Scientist: An arginine stands out from a helix of TusA, a sulfurtransferase from Alphaproteobacteria, among other basic residues and several leucines. What does an antibody Fv need to fit such a surface?

The target sequence is: MKDSVENYEIILDTSGTECPIPVLKARRLTSTLKDGTIVKIIATDPLAEADFQHYCSQSNYEYLSCHKQNGKIIIRYKFKNI

The starting Fv is: VH: QVQLQESGPGLVKPSETLSLTCTVSGFTDTDYNIHWVRQAPGKGLEWLGVIDTEGLADYNTPFTSRLTISVDTSKNQFSLKLSSVTAADTAVYYCARLNPREQLHWGQGTLVTVSS VL: EIVLTQSPDFQSVTPKEKVTITCRASQSVSPLLHWYQQKPDQSPKLLIKHISELVSGIPSRFSGSGSGTDFTLTINSLEAEDAATYYCQQGVVEPYTFGQGTKLEIK

Co-folded model of the target and the binder:
């Protein structure tokens, strides 16, 4: 694959915040992103999985994964500049 | 066209509060970020913080106790207040739209001198 | 905080020469590494975004390259108007940070 945007990952730590703050921070980030960038969300809000699934659905971003690690919720999705 | 204009007093006494306003116009989007950056004379650029149109602000760590950034969307105005100033806060202060995918603009900057 | 270290701090250069400025980050900043030019008494001006994307209106003699932690701004055949201070900036994580600057002067 000859893609200038490969597997770039940025991290957004939203620990200690609750709905709607994690998604609002992610929305603020989008204006800085390159197409195809993977966003890794670190969250402590138990609603984060559902909130980010909805956010990606509404934005047409590719939702990749969600898992728990060290007491935090780790979400990954791929930003698409449409 | 897109414009950002900083305004405020050019001289502030030590221990007082520095207050600046950034008036924005010409933006075609309704959801954007305004950054504040300063530059001491002869020195480099220092990022102070960011705010979005929802009012969500984040600050550079050294300033979290003294800095407040706010927005009044009805007036297209963004404000910066820095309390307990010293001579080290003398700088040119910029407001800017730093998001390279959007219309990227810096204000012209306004010099604030902290002096007795 | 991500520290960006530029090299050199200062360079006196002859017109038409190739100039290379480096920026080294304390951790990966790909792809959100940008380059600015600042002339005296002016606001910074974006030259290159996302490592290598030349901004519309910027002369093609400017180019950017690099990945991960090591980045380069190149001016191929320097013009007198390119005398300025140059900054790299990362937008990966707050606080956003700038390099300390590289001042170019014309011999």
């Amino acid at each position: 694959m000859k893609d200038s945007v490969e597997n770039y990952e940025i991290i957004l730590d939203t620990s200690g915040t609750e709905c709607p703050i994690p998604v609002l921070k992610a929305r603020r980030l989008t204006s800085t992103l390159k197409d195809g960038t993977i966003v890794k969300i670190i969250a402590t809000d138990p609603l984060a999985e559902a909130d980010f699934q909805h956010y990606c659905s509404q934005s047409n971003y590719e939702y990749l994964s969600c898992h728990k690690q060290n007491g935090k919720i780790i979400i990954r999705y791929k930003f698409k500049n449409i | 066209q897109v414009q950002l204009q900083e305004s405020g007093p050019g001289l502030v006494k030590p221990s007082e509060t520095l207050s600046l306003t950034c008036t924005v116009s010409g933006f075609t989007d309704t959801d954007y970020n305004i950054h504040w950056v300063r530059q001491a004379p002869g020195k480099g650029l220092e990022w102070l913080g960011v705010i979005d149109t929802e009012g969500l602000a984040d600050y550079n760590t050294p300033f979290t106790s003294r800095l407040t950034i706010s927005v009044d969307t009805s007036k297209n105005q963004f404000s910066l207040k820095l309390s307990s100033v010293t001579a080290a806060d003398t700088a040119v202060y910029y407001c800017a739209r730093l998001n390279p995918r959007e219309q990227l603009h810096w204000g012209q900057g306004t010099l604030v001198t902290v002096s007795s | 905080e991500i520290v960006l270290t530029q090299s050199p701090d200062f360079q006196s250069v002859t017109p038409k020469e190739k100039v290379t400025i480096t920026c080294r980050a304390s951790q990966s900043v790909s792809p959100l590494l940008h380059w600015y030019q600042q002339k005296p008494d002016q606001s910074p001006k974006l030259l290159i975004k996302h490592i290598s994307e030349l901004v519309s209106g910027i002369p093609s003699r400017f180019s950017g390259s690099g990945s991960g932690t090591d980045f380069t701004l190149t001016i191929n055949s320097l013009e007198a108007e390119d005398a300025a201070t140059y900054y790299c900036q990362q937008g990966v994580v707050e606080p956003y940070t700038f390099g300390q600057g590289t001042k170019l002067e014309i011999k």

Colleague: None of these binders has been made or assayed, so every structure and outcome is a prediction. I label binder residues HC or LC, for heavy or light chain, and unlabelled residues are the target's. Numbering runs sequentially along each chain.

Scientist: The first step is HC Asp58Tyr. What does the aspartate touch?

Colleague: That is unclear, because the starting design cannot be placed reliably on the target. With tyrosine, computed binding goes down. The placement remains uncertain, so no contact explains the drop, and the aspartate stays.

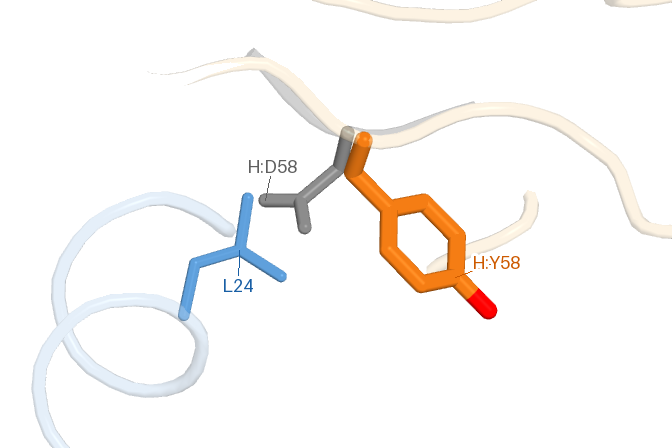
HC Asp58Tyr near target Leu24, with the old binder laid onto the new pose, the old side chain gray, the new one orange and the target blue. Dashes in these pictures mark polar contacts in a single prediction; some don't hold up in repeat predictions, and the text doesn't count them.

Scientist: What about LC Pro31Tyr, in CDR-L1?

Colleague: The proline has no dependable contacts either. The modelled interface improves greatly, and this becomes the best design so far. The tyrosine lies against Tyr8, Ile10, Lys34 and Thr37, and hydrogen bonds to Thr37 and the Lys34 backbone. A broad ring with a polar tip probably anchors the Fv in a defined position.

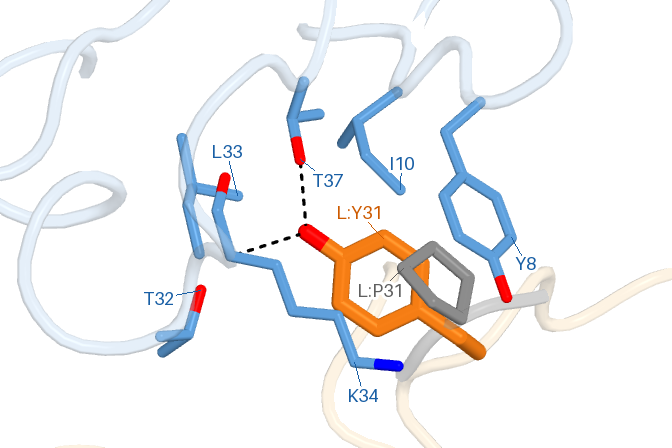
LC Pro31Tyr among target Tyr8, Ile10, Lys34 and Thr37.

Scientist: With that tyrosine carried forward, how does HC Asn33Leu fare?

Colleague: This CDR-H1 asparagine rests on Arg28, the helix arginine, and hydrogen bonds to its backbone. The modelled interface deteriorates. Leucine still meets Arg28, but its side chain cannot supply the bond, which is the likely cost. HC Val50 also loses touch with Arg28, and LC Leu32 with Ile10.

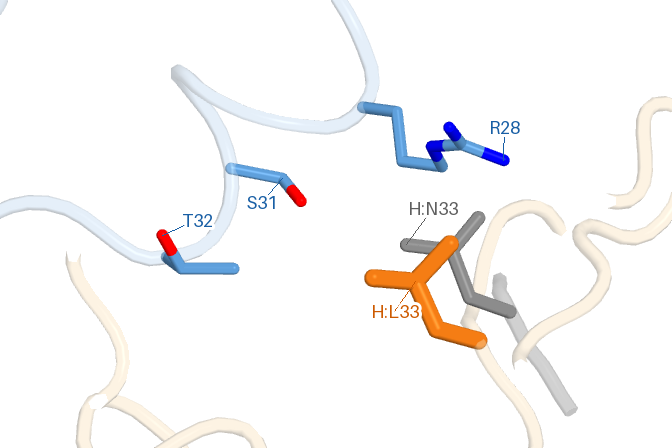
HC Asn33Leu beside target Arg28, Ser31 and Thr32.

Scientist: And HC Leu56Gln, in CDR-H2?

Colleague: The leucine sits against Leu24 while its backbone hydrogen bonds to Arg28. Computed binding goes down. Glutamine keeps the backbone bond but contacts Ile21 in place of Leu24, and HC Arg101 gains contact with Asn81. A polar amide seems a poorer partner for this hydrophobic part of the helix.

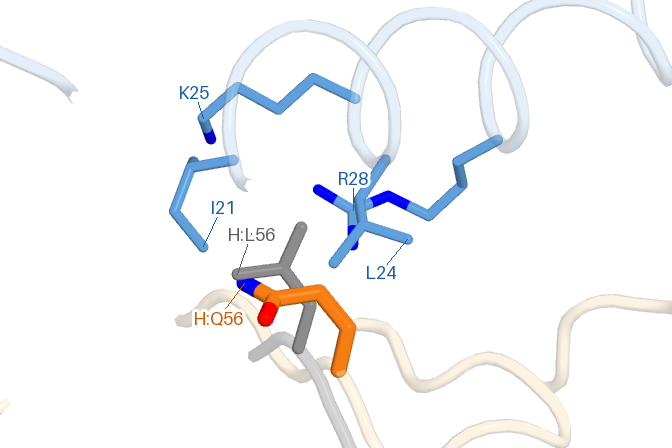
HC Leu56Gln with target Ile21, Leu24, Lys25 and Arg28.

Scientist: What happens with LC Tyr31Leu?

Colleague: The tyrosine spans Tyr8, Ile10, Lys34 and Thr37, with hydrogen bonds to Thr37 and the Lys34 backbone. Replacing it sends computed binding sharply down, and the Fv no longer has a reliable placement. Hydrophobic bulk alone apparently cannot stand in for the ring and hydroxyl.

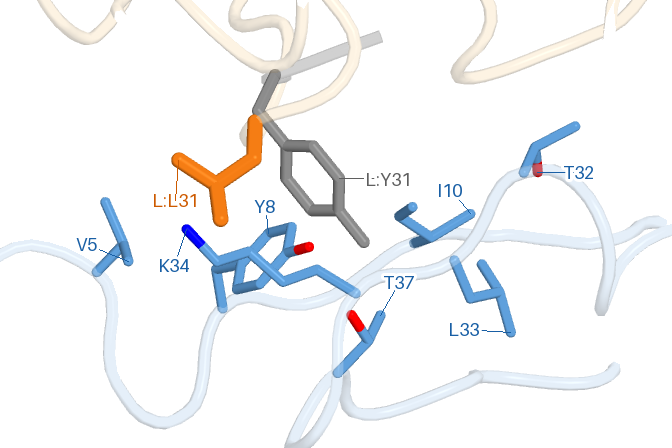
LC Tyr31Leu amid target Tyr8, Ile10, Lys34 and Thr37.

Scientist: HC Asp58Lys reverses a charge in CDR-H2. What is the aspartate doing now?

Colleague: In the best design so far, it forms salt bridges with Lys25 and Arg28 and leans on Arg28. The modelled interface deteriorates severely. Lysine finds no lasting contact and the Fv shifts, separating HC Glu54 from Arg27 and LC Leu32 from Ile10. The basic helix probably repels a positive charge where it attracts a negative one.

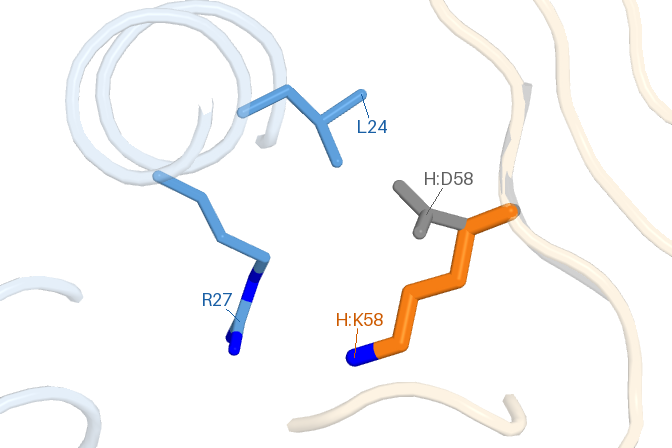
HC Asp58Lys near target Leu24 and Arg27, with the old binder laid onto the new pose.

Scientist: How about LC Leu32Asp, in CDR-L1?

Colleague: The leucine nestles against Ile10 and Thr32. With this substitution, computed binding goes down. Aspartate only grazes Thr32, and LC His50 loses its hydrogen bond to that residue's backbone. A short, charged side chain is probably ill suited to the nonpolar surface of Ile10.

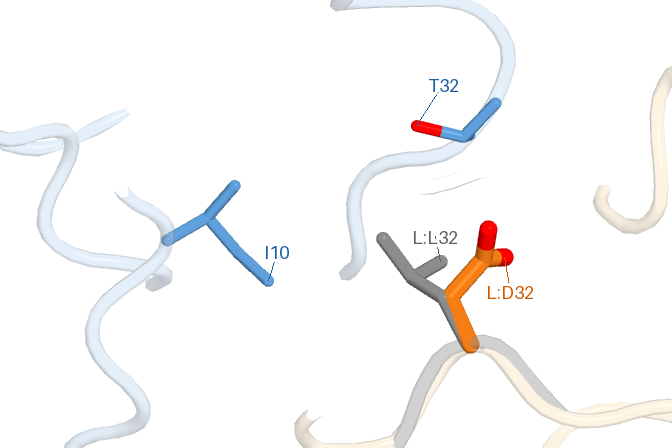
LC Leu32Asp next to target Ile10 and Thr32.

Scientist: What does HC Glu54Tyr do?

Colleague: The glutamate, in CDR-H2, makes a salt bridge with Arg27. The modelled interface improves, and the substitution joins the best design so far. Tyrosine lies against both Leu24 and Arg27. Covering the leucine while staying beside the arginine may be worth more than a charge pair that competes with water.

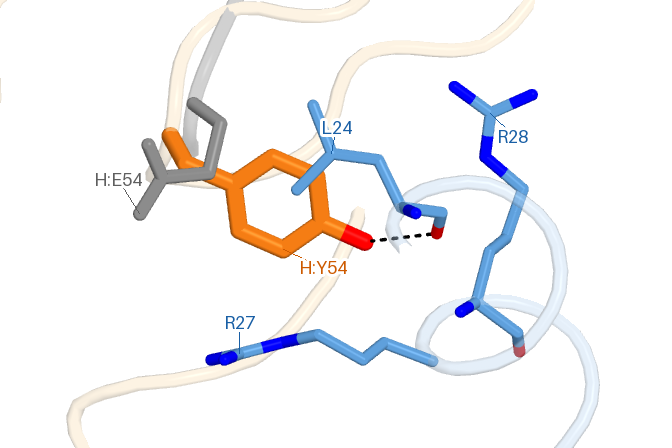
HC Glu54Tyr alongside target Leu24, Arg27 and Arg28.

Scientist: And LC Gly91Ser, in CDR-L3?

Colleague: The glycine has no consistent contact with the target. Computed binding is essentially unchanged, so glycine stays. Serine just brushes Leu29, presumably too lightly to matter.

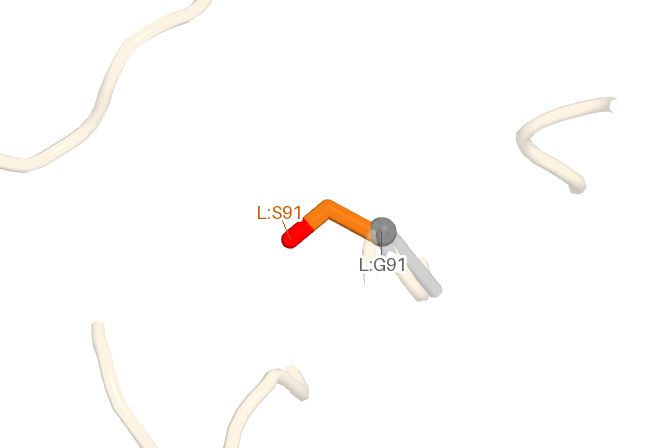
LC Gly91Ser, with no target residue close enough to be drawn.

Scientist: What comes of LC Leu32Gln?

Colleague: At this point the leucine touches Ile10 and Thr32 only lightly. The modelled interface deteriorates, although glutamine presses on Thr32 and hydrogen bonds to its side chain and backbone. Elsewhere, HC Asn33 gains a bond to the Arg28 backbone, while HC Asn99 loses its bond to the Ser31 backbone. Together with the aspartate result, this suggests that polar groups here do not repay the cost of shedding water.

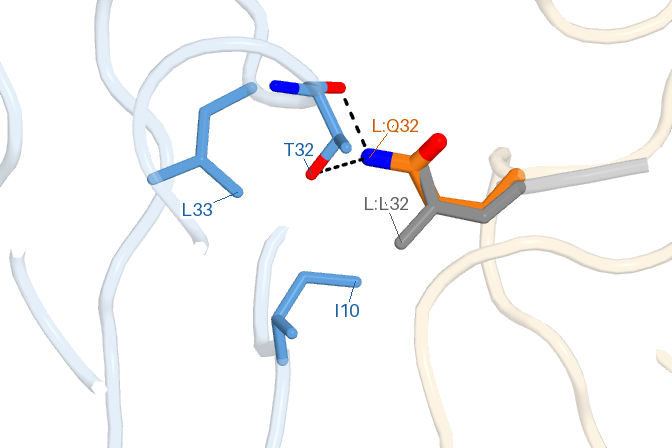
LC Leu32Gln with target Ile10, Thr32 and Leu33.

Scientist: In the same loop, how does LC Ser30Ile compare?

Colleague: The serine skims Tyr8 and Ile10. Computed binding holds about level, and the substitution is not kept. Isoleucine settles on Tyr8, and HC Asn33 gains a bond to the Arg28 backbone. However, HC Asp52 loses its salt bridge with Arg28, HC Asn99 its bond to the Ser31 backbone, and HC Arg101 its contact with Leu33. The gains and losses may cancel.

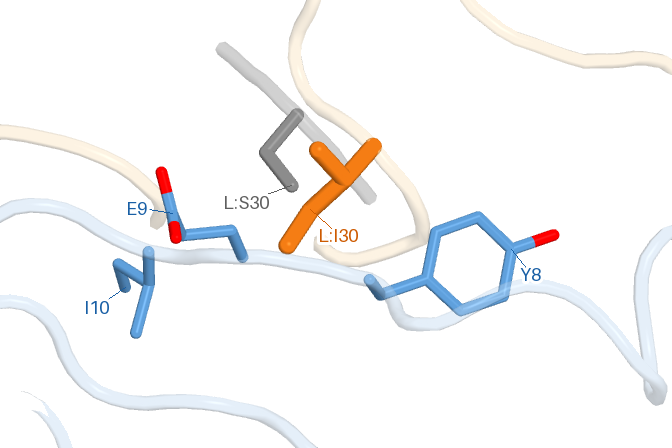
LC Ser30Ile beside target Tyr8, Glu9 and Ile10.

Scientist: What about LC Tyr31Ile?

Colleague: The tyrosine here contacts Tyr8, Lys34 and Thr37, with its hydrogen bonds intact. Computed binding goes far down. Isoleucine reaches only Lys34. HC Asn33 and LC Ser30 gain bonds to the backbones of Arg28 and Glu9 respectively, while HC Asn99 loses its bond to the Ser31 backbone. Like leucine, isoleucine probably lacks the reach and polar tip that this spot favors.

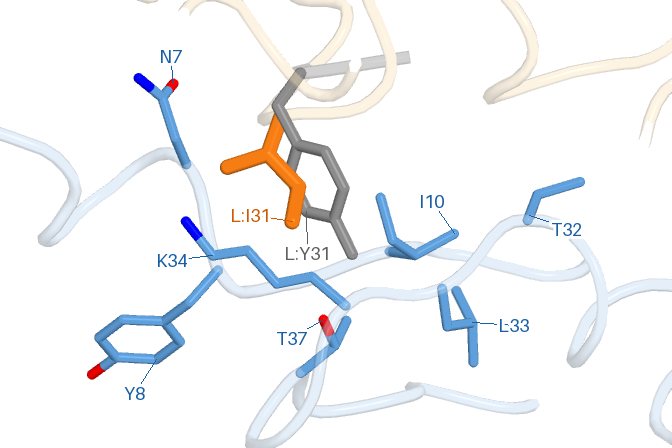
LC Tyr31Ile among target Tyr8, Ile10, Lys34 and Thr37.

Scientist: Over in CDR-H1, what follows from HC Asp31Lys?

Colleague: That aspartate pairs with Arg27 in a salt bridge. The modelled interface deteriorates, and lysine makes no stable contact with the target. Losing the attraction to the basic helix is the simplest explanation.

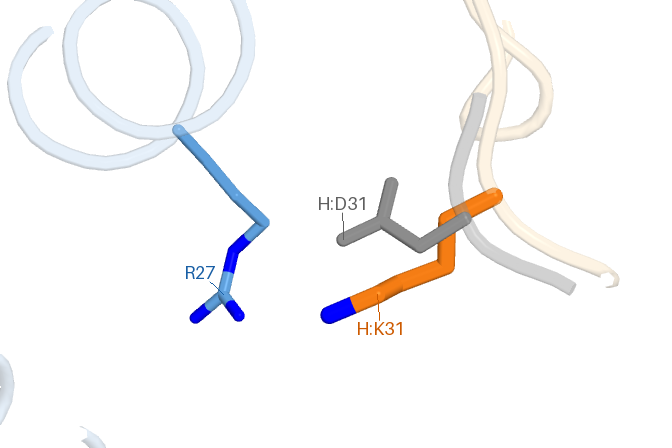
HC Asp31Lys near target Arg27.

Scientist: And if the step is LC Ser30Val?

Colleague: Again the starting point is a serine that skims Tyr8 and Ile10. Computed binding goes up, so valine enters the best design so far. It fits against both residues, whereas isoleucine engages only Tyr8. The smaller branched side chain seems to fill this space without disturbing contacts elsewhere.

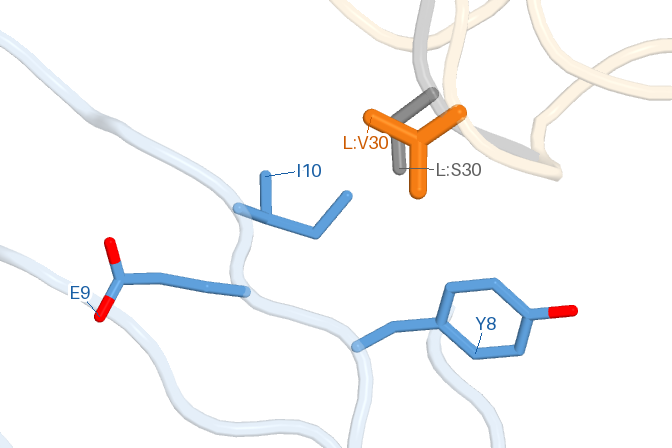
LC Ser30Val beside target Tyr8, Glu9 and Ile10.

Scientist: How does LC Val92Pro fare, in CDR-L3?

Colleague: This valine makes glancing contact with Ile10 and Leu29. The modelled interface deteriorates, even though proline sits against Leu29 and Thr32. HC Leu56 gains contact with Arg28, and HC Asn99 trades its bond to the Ser31 backbone for packing there. HC Arg101 bonds to the Thr30 backbone but stops resting on Thr32 and Leu33. Proline's rigidity may force an unfavorable adjustment, though these mixed changes do not settle the cause.

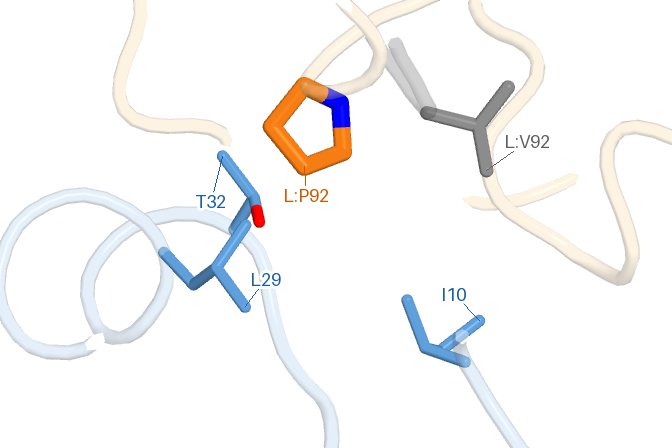
LC Val92Pro with target Ile10, Leu29 and Thr32.

Scientist: What is the effect of HC Pro100Thr, in CDR-H3?

Colleague: The proline rests on Thr32. Computed binding stays about the same, and proline is retained. Threonine bonds backbone to backbone with Ser31 and also hydrogen bonds to the Thr32 backbone. HC Leu56 gains contact with Arg28, and HC Arg101 a bond to the Thr30 backbone. But HC Asn99, now lying against Ser31, loses its hydrogen bonds there and its contact with Thr32. The loop appears to exchange contacts of similar worth.

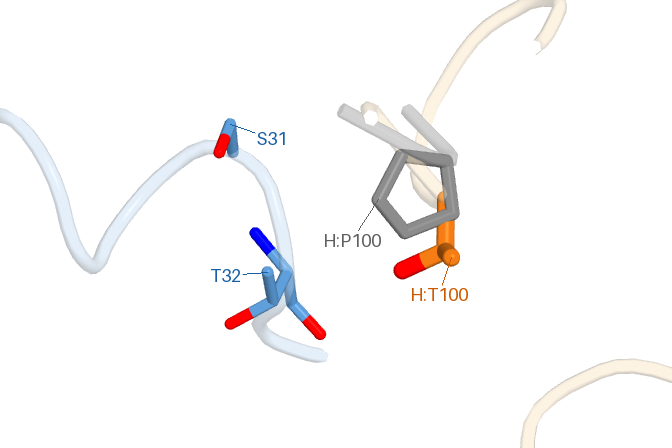
HC Pro100Thr next to target Ser31 and Thr32.

Scientist: And LC Tyr31Arg?

Colleague: The tyrosine now lies against Tyr8, Leu33, Lys34 and Thr37, still bonded to Thr37 and the Lys34 backbone. The modelled interface deteriorates greatly. Arginine touches Tyr8 and forms a salt bridge with Asp3, but brings its positive charge close to Lys34. HC Tyr54, HC Leu56 and HC Asn99 gain some packing along the helix, while HC Asp52 loses its bridge to Arg28, and HC Asn99 and HC Pro100 leave Thr32. Repulsion probably adds to the loss of the tyrosine's fit and hydrogen bonds.

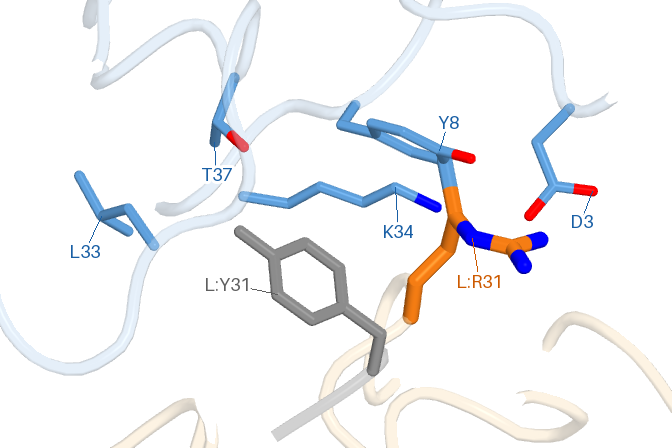
LC Tyr31Arg amid target Asp3, Tyr8, Leu33, Lys34 and Thr37.

Scientist: Which design comes out best overall?

Colleague: The one carrying LC Pro31Tyr, HC Glu54Tyr and LC Ser30Val. Its computed binding is far above that of the start, and its interface is predicted with confidence.

Its sequence is: VH: QVQLQESGPGLVKPSETLSLTCTVSGFTDTDYNIHWVRQAPGKGLEWLGVIDTYGLADYNTPFTSRLTISVDTSKNQFSLKLSSVTAADTAVYYCARLNPREQLHWGQGTLVTVSS VL: EIVLTQSPDFQSVTPKEKVTITCRASQSVVYLLHWYQQKPDQSPKLLIKHISELVSGIPSRFSGSGSGTDFTLTINSLEAEDAATYYCQQGVVEPYTFGQGTKLEIK

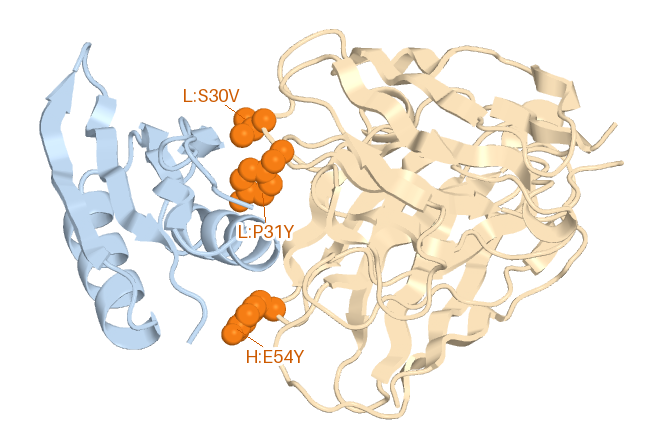
The whole final complex, with the target pale blue, the binder pale orange and the side chains that differ from the start as orange spheres.

Scientist: So what does this target want from a binder?

Colleague: Above all, the predictions favor tyrosine at LC position 31, lying against Tyr8, Leu33 and Lys34 and hydrogen bonding to Thr37 and the Lys34 backbone. They favor nonpolar neighbors for it, with compact LC Val30 on Tyr8 and Ile10, and LC Leu32 on Ile10 and Leu33.

Along the basic helix, they favor acids: HC Asp58 for Lys25 and Arg28, and HC Asp31 for Arg27. Around Leu24, hydrophobic packing from HC Tyr54 and HC Leu56 does better, even at the price of a salt bridge. The modelled interface also pairs HC Asp52 and LC Glu94 with Arg28, and LC Glu53 with Lys34, while HC Asn99 and HC Arg101 hold the stretch from Ser31 to Leu33, though no substitution probes those residues directly.

The predictions argue against lysine at HC positions 31 and 58, and against replacing HC Leu56 or LC Leu32 with polar side chains. They also disfavor leucine at HC position 33 and proline at LC position 92, and they strongly disfavor giving up LC Tyr31 for an aliphatic or positively charged residue.